The target is an insertion element IS402-like domain-containing protein from Bacilli.

Target sequence: MNYPSNPSRHQFELIRPDLEAARQSTRPRKYDLYDLFCAVAYVLKTGCQWRQLPADFPNWQSVYYYYRVWSEEQIIDEPSILDKCLKKLSLPYGKNNHARLKHLS

Starting minibinder sequence: MLDELLDELLERLSRARNKEEIREEKRRFRERFGEIIEEDDDEDEAEEVYDRFMEAYRERLRQ

This is the structural model for those sequences.
Amino acid sequence: MNYPSNPSRHQFELIRPDLEAARQSTRPRKYDLYDLFCAVAYVLKTGCQWRQLPADFPNWQSVYYYYRVWSEEQIIDEPSILDKCLKKLSLPYGKNNHARLKHLS
Amino acid sequence: MLDELLDELLERLSRARNKEEIREEKRRFRERFGEIIEEDDDEDEAEEVYDRFMEAYRERLRQ
């Protein structure tokens, strides 16, 4: 899995703790968190539908679940954890791109 | 499936007595949603169900 939308694994380690903390579930995770984030970044960059994710990504249902969890605002007037993470990695998708993707999907 | 989940959890949300219970119903919804969507291939249904629950959740927090 090697797409232009992918952060490096080193960059990803800067945000991994925040992404792990956002999911409070007792269920074991089926997929590598890096792979899930790369899939979300791919959708945000390309604007594709979730079910159109390339087959080498995790299944779209798992990706969508994490997208919803990470994009949820926890505090009024503050960015979501996803927005904060995209900003830390200097990715241009944080300017309401996921709101646009909800419209397109 | 997802629509049955939504109906069940909206009913539970309506009976929550305080903000602590309201937030617990969100946690419950997210966990159940994650389990069930693995068997669902309808992206539009998944989006609709999640949006409808979150709209009700936000309304309950305002009360």
């Amino acid at each position: 899995m090697n797409y232009p939308s992918n952060p490096s694994r080193h960059q990803f380690e800067l945000i991994r703790p925040d992404l792990e903390a956002a999911r409070q579930s007792t269920r074991p995770r089926k997929y590598d968190l890096y792979d899930l984030f790369c899939a979300v970044a791919y959708v945000l960059k390309t604007g594709c539908q979730w079910r159109q994710l390339p087959a080498d990504f995790p299944n779209w249902q798992s990706v969508y679940y994490y997208y919803r969890v990470w994009s949820e605002e926890q505090i009024i007037d503050e960015p979501s954890i996803l927005d904060k993470c995209l900003k830390k990695l200097s990715l241009p998708y944080g300017k309401n791109n996921h709101a646009r993707l909800k419209h397109l999907s | 499936m997802l629509d049955e989940l939504l109906d069940e959890l909206l009913e539970r949300l309506s009976r929550a007595r305080n903000k602590e219970e309201i937030r617990e119903e969100k946690r419950r919804f997210r966990e159940r949603f994650g389990e069930i969507i693995e068997e669902d291939d309808d992206e539009d249904e998944a989006e609709e169900v999640y949006d409808r629950f979150m709209e009700a959740y936000r309304e309950r927090l305002r009360q």

Nothing here is measured by experiment: structures and binding effects alike are computational predictions.

## Positions 31 and 34

What do E31->D and G34->E do in the binder's second helix? The predicted effect is positive, and this design becomes the running best. D31 hydrogen-bonds to target S25, which E31 only grazed. Glycine offered just a backbone hydrogen bond to target R27, whereas E34 forms a salt bridge with target R23 and rests against Y65. An acid plausibly suits this arginine-bearing loop, though either replacement could supply the gain.

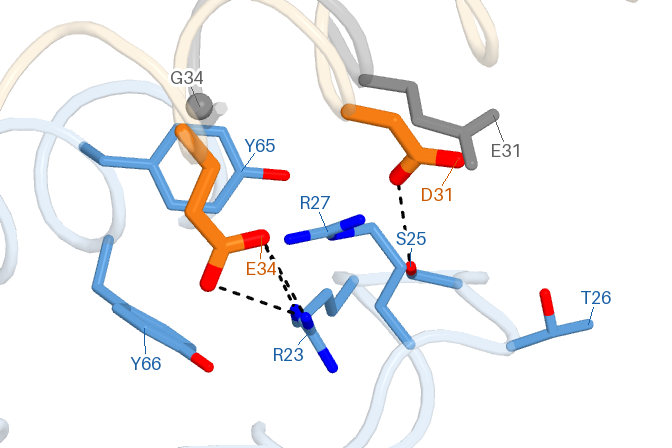
G34->E and E31->D, with old side chains in gray, new ones in orange, and target residues including R23, S25, R27 and Y65 in blue. Dashes in these pictures mark polar contacts in a single prediction; only those that persist from model to model count as bonds in the text.

## Two alanines

Suppose we make F33->A in helix 2 and E43->A in helix 3? Computed binding drops sharply, and no reliable bound arrangement emerges. F33 lay against target Y64 and Y65, while E43 touched target W50 and W60, paired with R51 and hydrogen-bonded to the nearby backbone. Alanine is probably too small for such work, but the two losses cannot be separated.

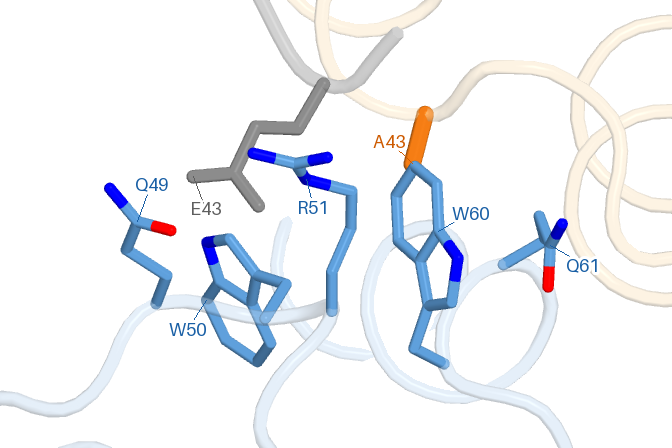
E43->A laid onto the earlier design's pose, beside target W50, R51 and W60.

## The loop and helix 3

How about D40->V in the loop before helix 3, with E43->Q and E47->M? This is a poorer predicted binder than the running best. V40 keeps the backbone hydrogen bond to target Q61, and M47 settles against target Y64 and R68. Q43, however, leaves target W50 and R51 for Q61 and Y64, and binder F33 loses target Y64. The added packing may not repay those losses.

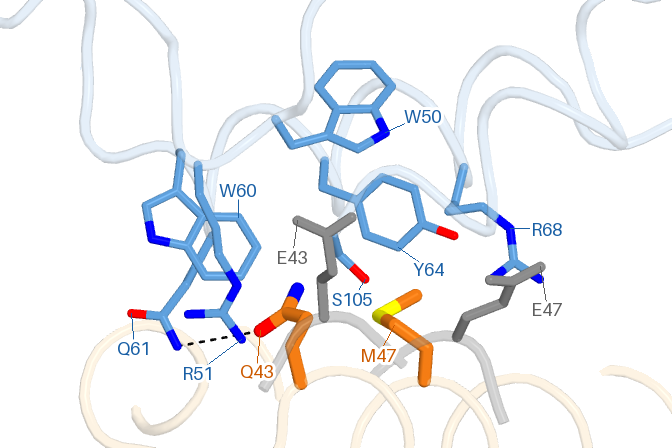
E43->Q and E47->M with target W50, R51, W60, Q61, Y64 and R68.

## Leucine and histidine

Where do E34->L and D40->H take us? Predicted binding is about unchanged, so the running best stands. L34 gives up the salt bridge to target R23 but lies against R27 and Y65, and H40 retains the backbone bond to target Q61. Packing may substitute for charge pairing at 34, perhaps helped by new hydrogen bonds from binder D31 to target T26.

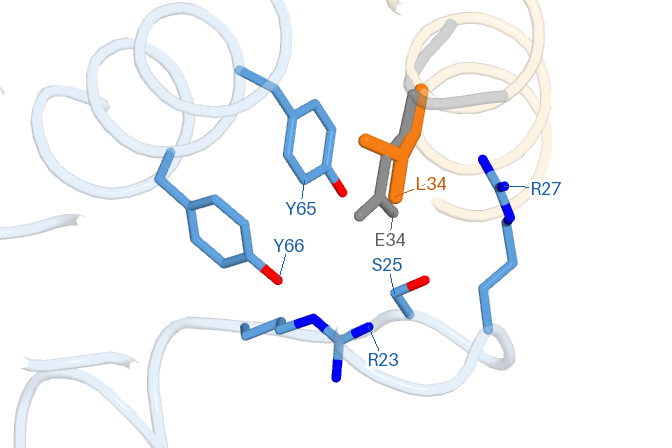
E34->L beside target R23, R27 and Y65.

## Positions 30, 38 and 46

What follows from R30->V and E38->N in helix 2, plus A46->W in helix 3? The combination is expected to reduce affinity greatly. V30 loses arginine's salt bridge to target E72, and N38 loses glutamate's links to target K30 and S62. W46 reaches target Y65 as well as Y64, but the binder shifts, possibly to accommodate the large ring, and its I37 and D40 let go of target Q61.

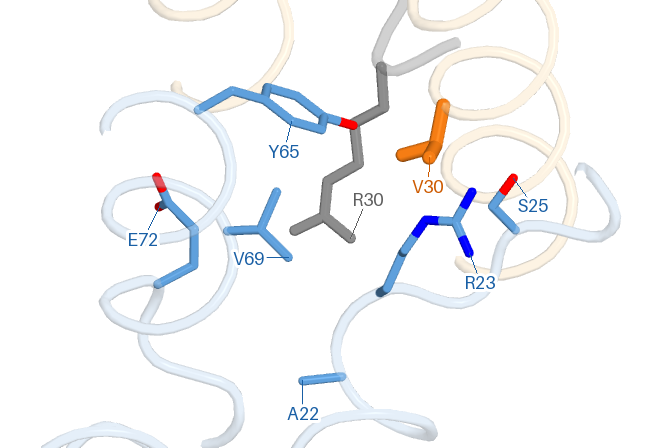
R30->V among target A22, R23, Y65, V69 and E72.

## Leucine and valine

And if we try E38->L with A46->V? Computed binding goes up, and both replacements join the running best. Alanine touched target Y64, while V46 touches W60 too, suggesting that a modest hydrophobic group fits against these rings. L38 surrenders the bonds to target K30 and S62 and makes little contact, so those bonds appear dispensable. Nearby, binder D41 hydrogen-bonds to target W60, and binder E47 meets target Y64.

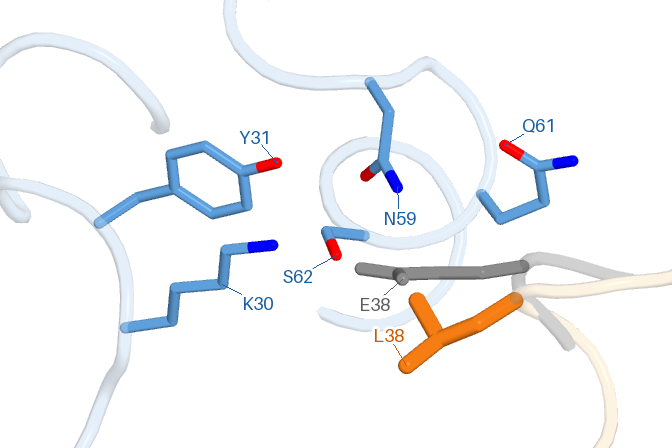
E38->L near target K30, N59, Q61 and S62.

## Three charged positions

What happens with R17->E, R30->L and E43->Q together? We get a better predicted binder, and all three are carried forward. Loop position 17 has no lasting target contact either way. L30 keeps arginine's packing and backbone bond with target Y65 but drops V69. Q43 stays against target W50, R51 and W60, bonding to the R51 backbone.

Elsewhere, binder D31 gains a salt bridge to target R27, and binder Y50 a hydrogen bond to target E72, which may explain the gain. Notice that E43->Q also appeared in a poorer design, so we cannot call it beneficial by itself.

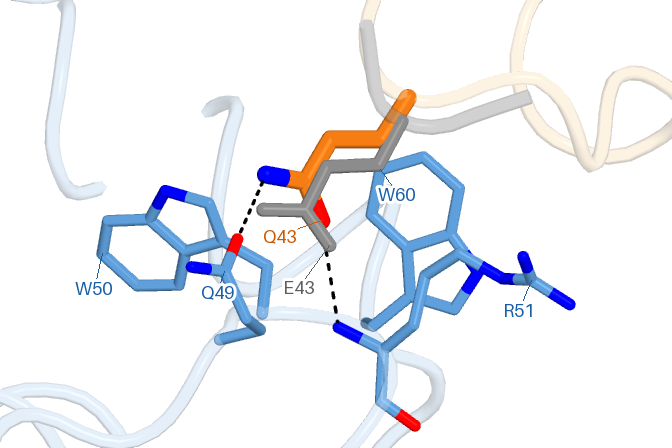
E43->Q beside target Q49, W50, R51 and W60.

## Tryptophan and proline

How does helix 3 respond to E47->W and D51->P? The predicted effect is strongly negative. W47 spreads from target Y64 to Q61, Y65 and L104, but P51 loses the salt bridge to target R68. The binder moves, breaking helix 2's hydrogen bonds to target S25 and R27. Proline tends to disrupt helices, and tryptophan's bulk may also force the move.

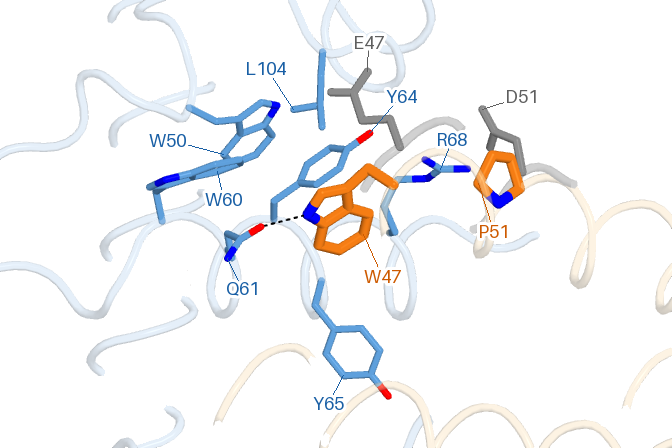
E47->W and D51->P with target Q61, Y64, Y65, R68 and L104.

## Positions 41 and 47

What would you expect from D41->E and E47->K? Computed binding falls steeply, leaving no dependable model of the complex. D41 linked the binder's loop to target R51 and W60, and E47 leaned on target Y64. A longer acid might miss those loop contacts, and lysine might be repelled by target R68.

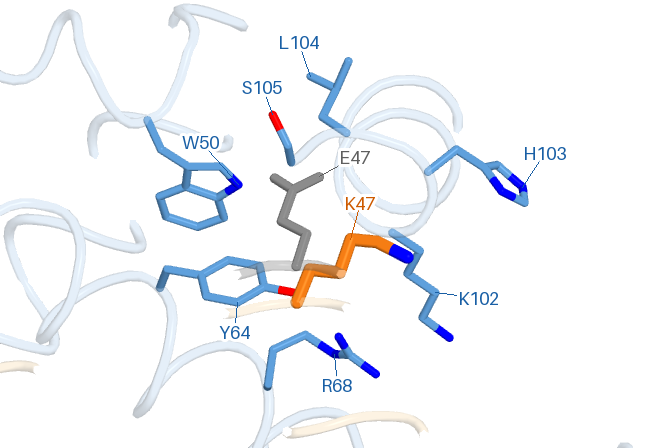
E47->K near target Y64, R68 and K102.

## Positions 37 and 43

Now what of I37->L with Q43->W? This design is a much poorer predicted binder. Position 37 trades target Q61 for Y65, while W43 contacts target W60 and Y64 but abandons W50 and R51. The binder is displaced, and its D31 loses the salt bridge to target R27. Tryptophan may be too large for the spot where glutamine bonded to the backbone.

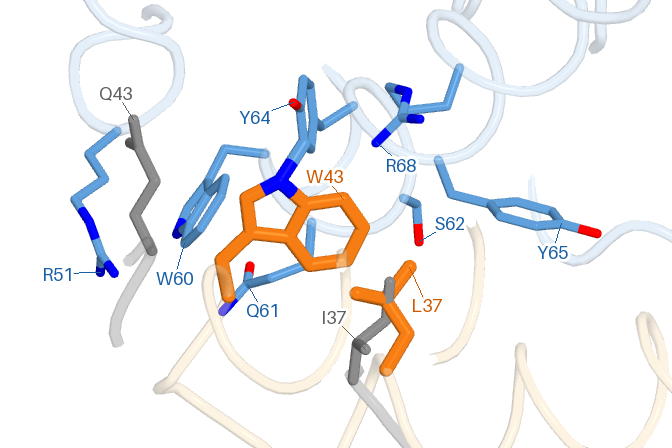
Q43->W and I37->L among target R51, W60, Q61, Y64 and Y65.

## Tyrosine and glutamate

What comes of pairing E34->Y with Y50->E? Affinity is expected to fall a long way, and the binder cannot be placed with confidence. Tyrosine lacks the charge that paired E34 with target R23 and R27, and glutamate lacks the ring that Y50 laid against target R68 and E72. Either loss could be responsible.

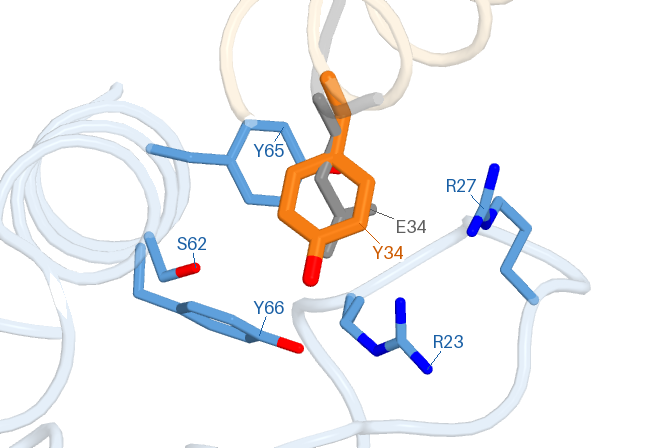
E34->Y beside target R23, R27 and Y65.

## Two starting residues

What if E34->G and Q43->E restore two original residues? Computed binding goes down markedly. E43 keeps its packing and forms a salt bridge with target R51, but G34 loses the bridges to target R23 and R27 and most contact with Y65. Binder D31 also releases target R27. The contacts point toward glycine, which may loosen the helix as well.

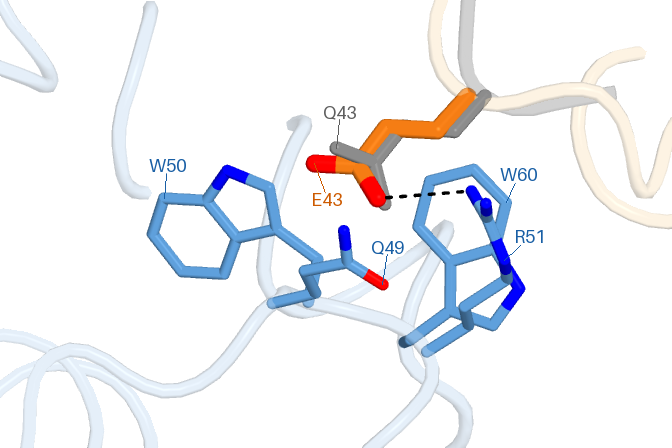
Q43->E with target W50, R51 and W60.

## Acid lengths

How do D40->E and E47->D fare, with both charges conserved? Their predicted effect is negative and large. E40 loses the backbone bond to target Q61, and D47 exchanges packing against target Y64 for hydrogen bonds to Y65 as the binder repositions. Side-chain length seems to matter at one or both sites.

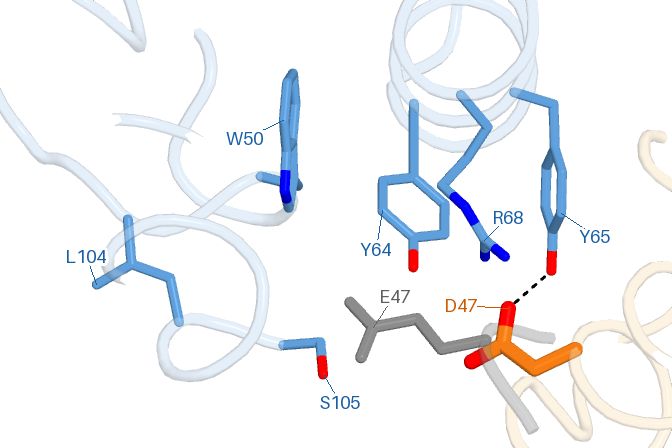
E47->D near target Y64, Y65 and R68.

## Three hydrophobic residues

What is the effect of F33->W, D40->I and D41->F? They are expected to reduce affinity substantially. W33 still touches target Y65, and I40 keeps the backbone bond to target Q61. F41, though, cannot reproduce aspartate's salt bridge to target R51 or its hydrogen bond to W60, making it the likeliest cause.

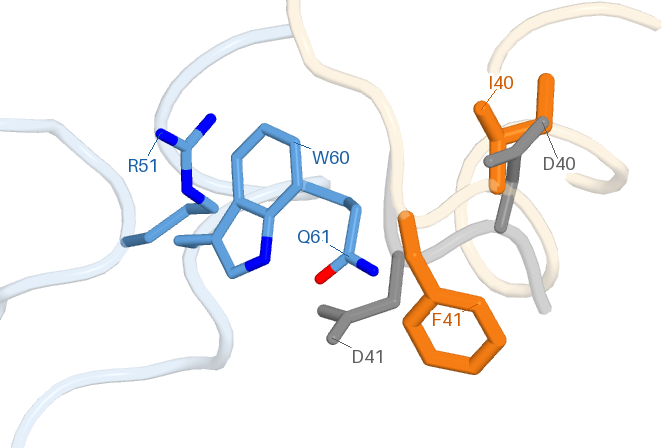
D41->F and D40->I beside target R51, W60 and Q61.

## Lysine and glycine

What do D31->K and E34->G do to helix 2? They yield a far poorer predicted binder. K31 rests against target T26 in place of bonding to S25 and R27, and G34 again forfeits its salt bridges. Removing two acids and adding a positive charge probably suits the target's basic loop badly.

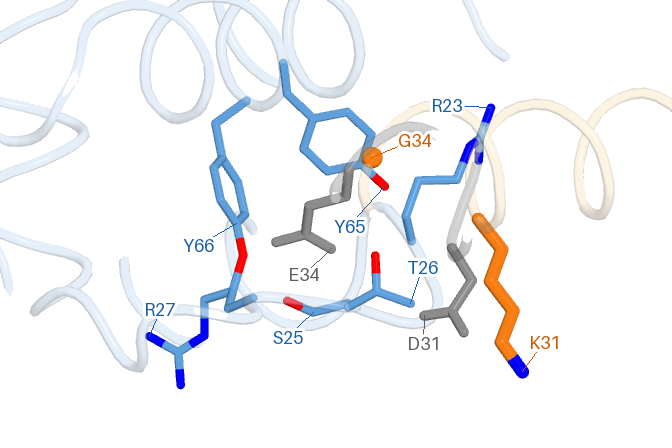
E34->G and D31->K with target R23, S25, T26, R27 and Y65.

## Leucine and asparagine

And E47->L with D51->N in helix 3? Computed binding drops heavily, with no trustworthy placement on the target. Leucine might in principle cover target Y64 as E47 did, but neutral asparagine cannot keep D51's salt bridge to target R68. Losing negative charge here is a plausible cause, though we have no new contacts to check.

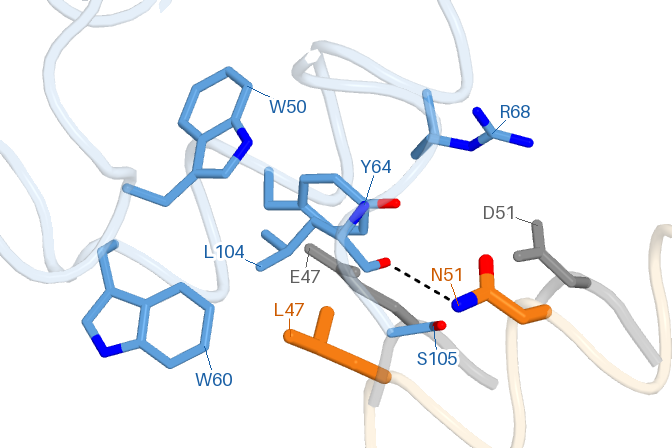
E47->L and D51->N near target Y64, R68 and L104.

## What this target asks for

The best design overall carries R17->E, R30->L, E31->D, G34->E, E38->L, E43->Q and A46->V. It is a far better predicted binder than the start, with a confidently modelled interface.

Its sequence: MLDELLDELLERLSRAENKEEIREEKRRFLDRFEEIILEDDDQDEVEEVYDRFMEAYRERLRQ

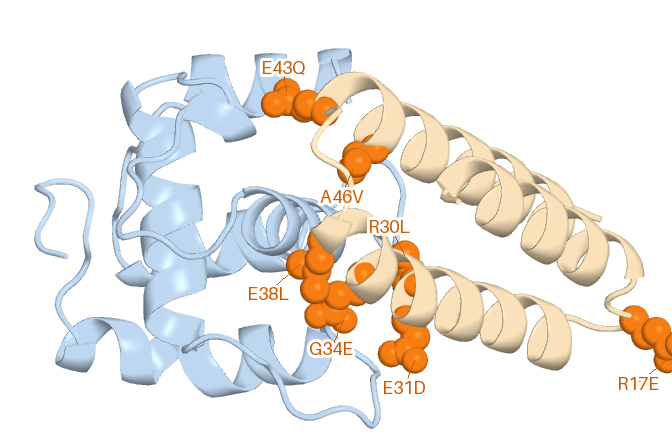
The whole final complex, with the target pale blue, the binder pale orange, and side chains that differ from the start as orange spheres.

So what do the predictions favor, remembering that replacements always came in groups? On binder helix 2, they favor acids at 31, 34 and 35 facing the target loop that bears R23 and R27, although leucine seems tolerable at 34. Hydrophobic L30 and F33 cover target Y65, and binder I37 meets target Q61.

In the binder's loop, they favor a backbone bond from 40 to target Q61, and aspartate at 41 for target R51 and W60. Helix 3 does best with a slender polar residue at 43 and a small hydrophobic one at 46, both beside target W60. Binder E47 rests on target Y64, binder Y50 on target R68 and E72, and binder D51 pairs with that arginine.

The predictions disfavor designs that strip the acids from 31, 41, 47 or 51, return glycine to 34, or put tryptophan at 43, 46 or 47. Every design that shifts the binder's placement has much weaker computed binding, whatever new contacts it gains.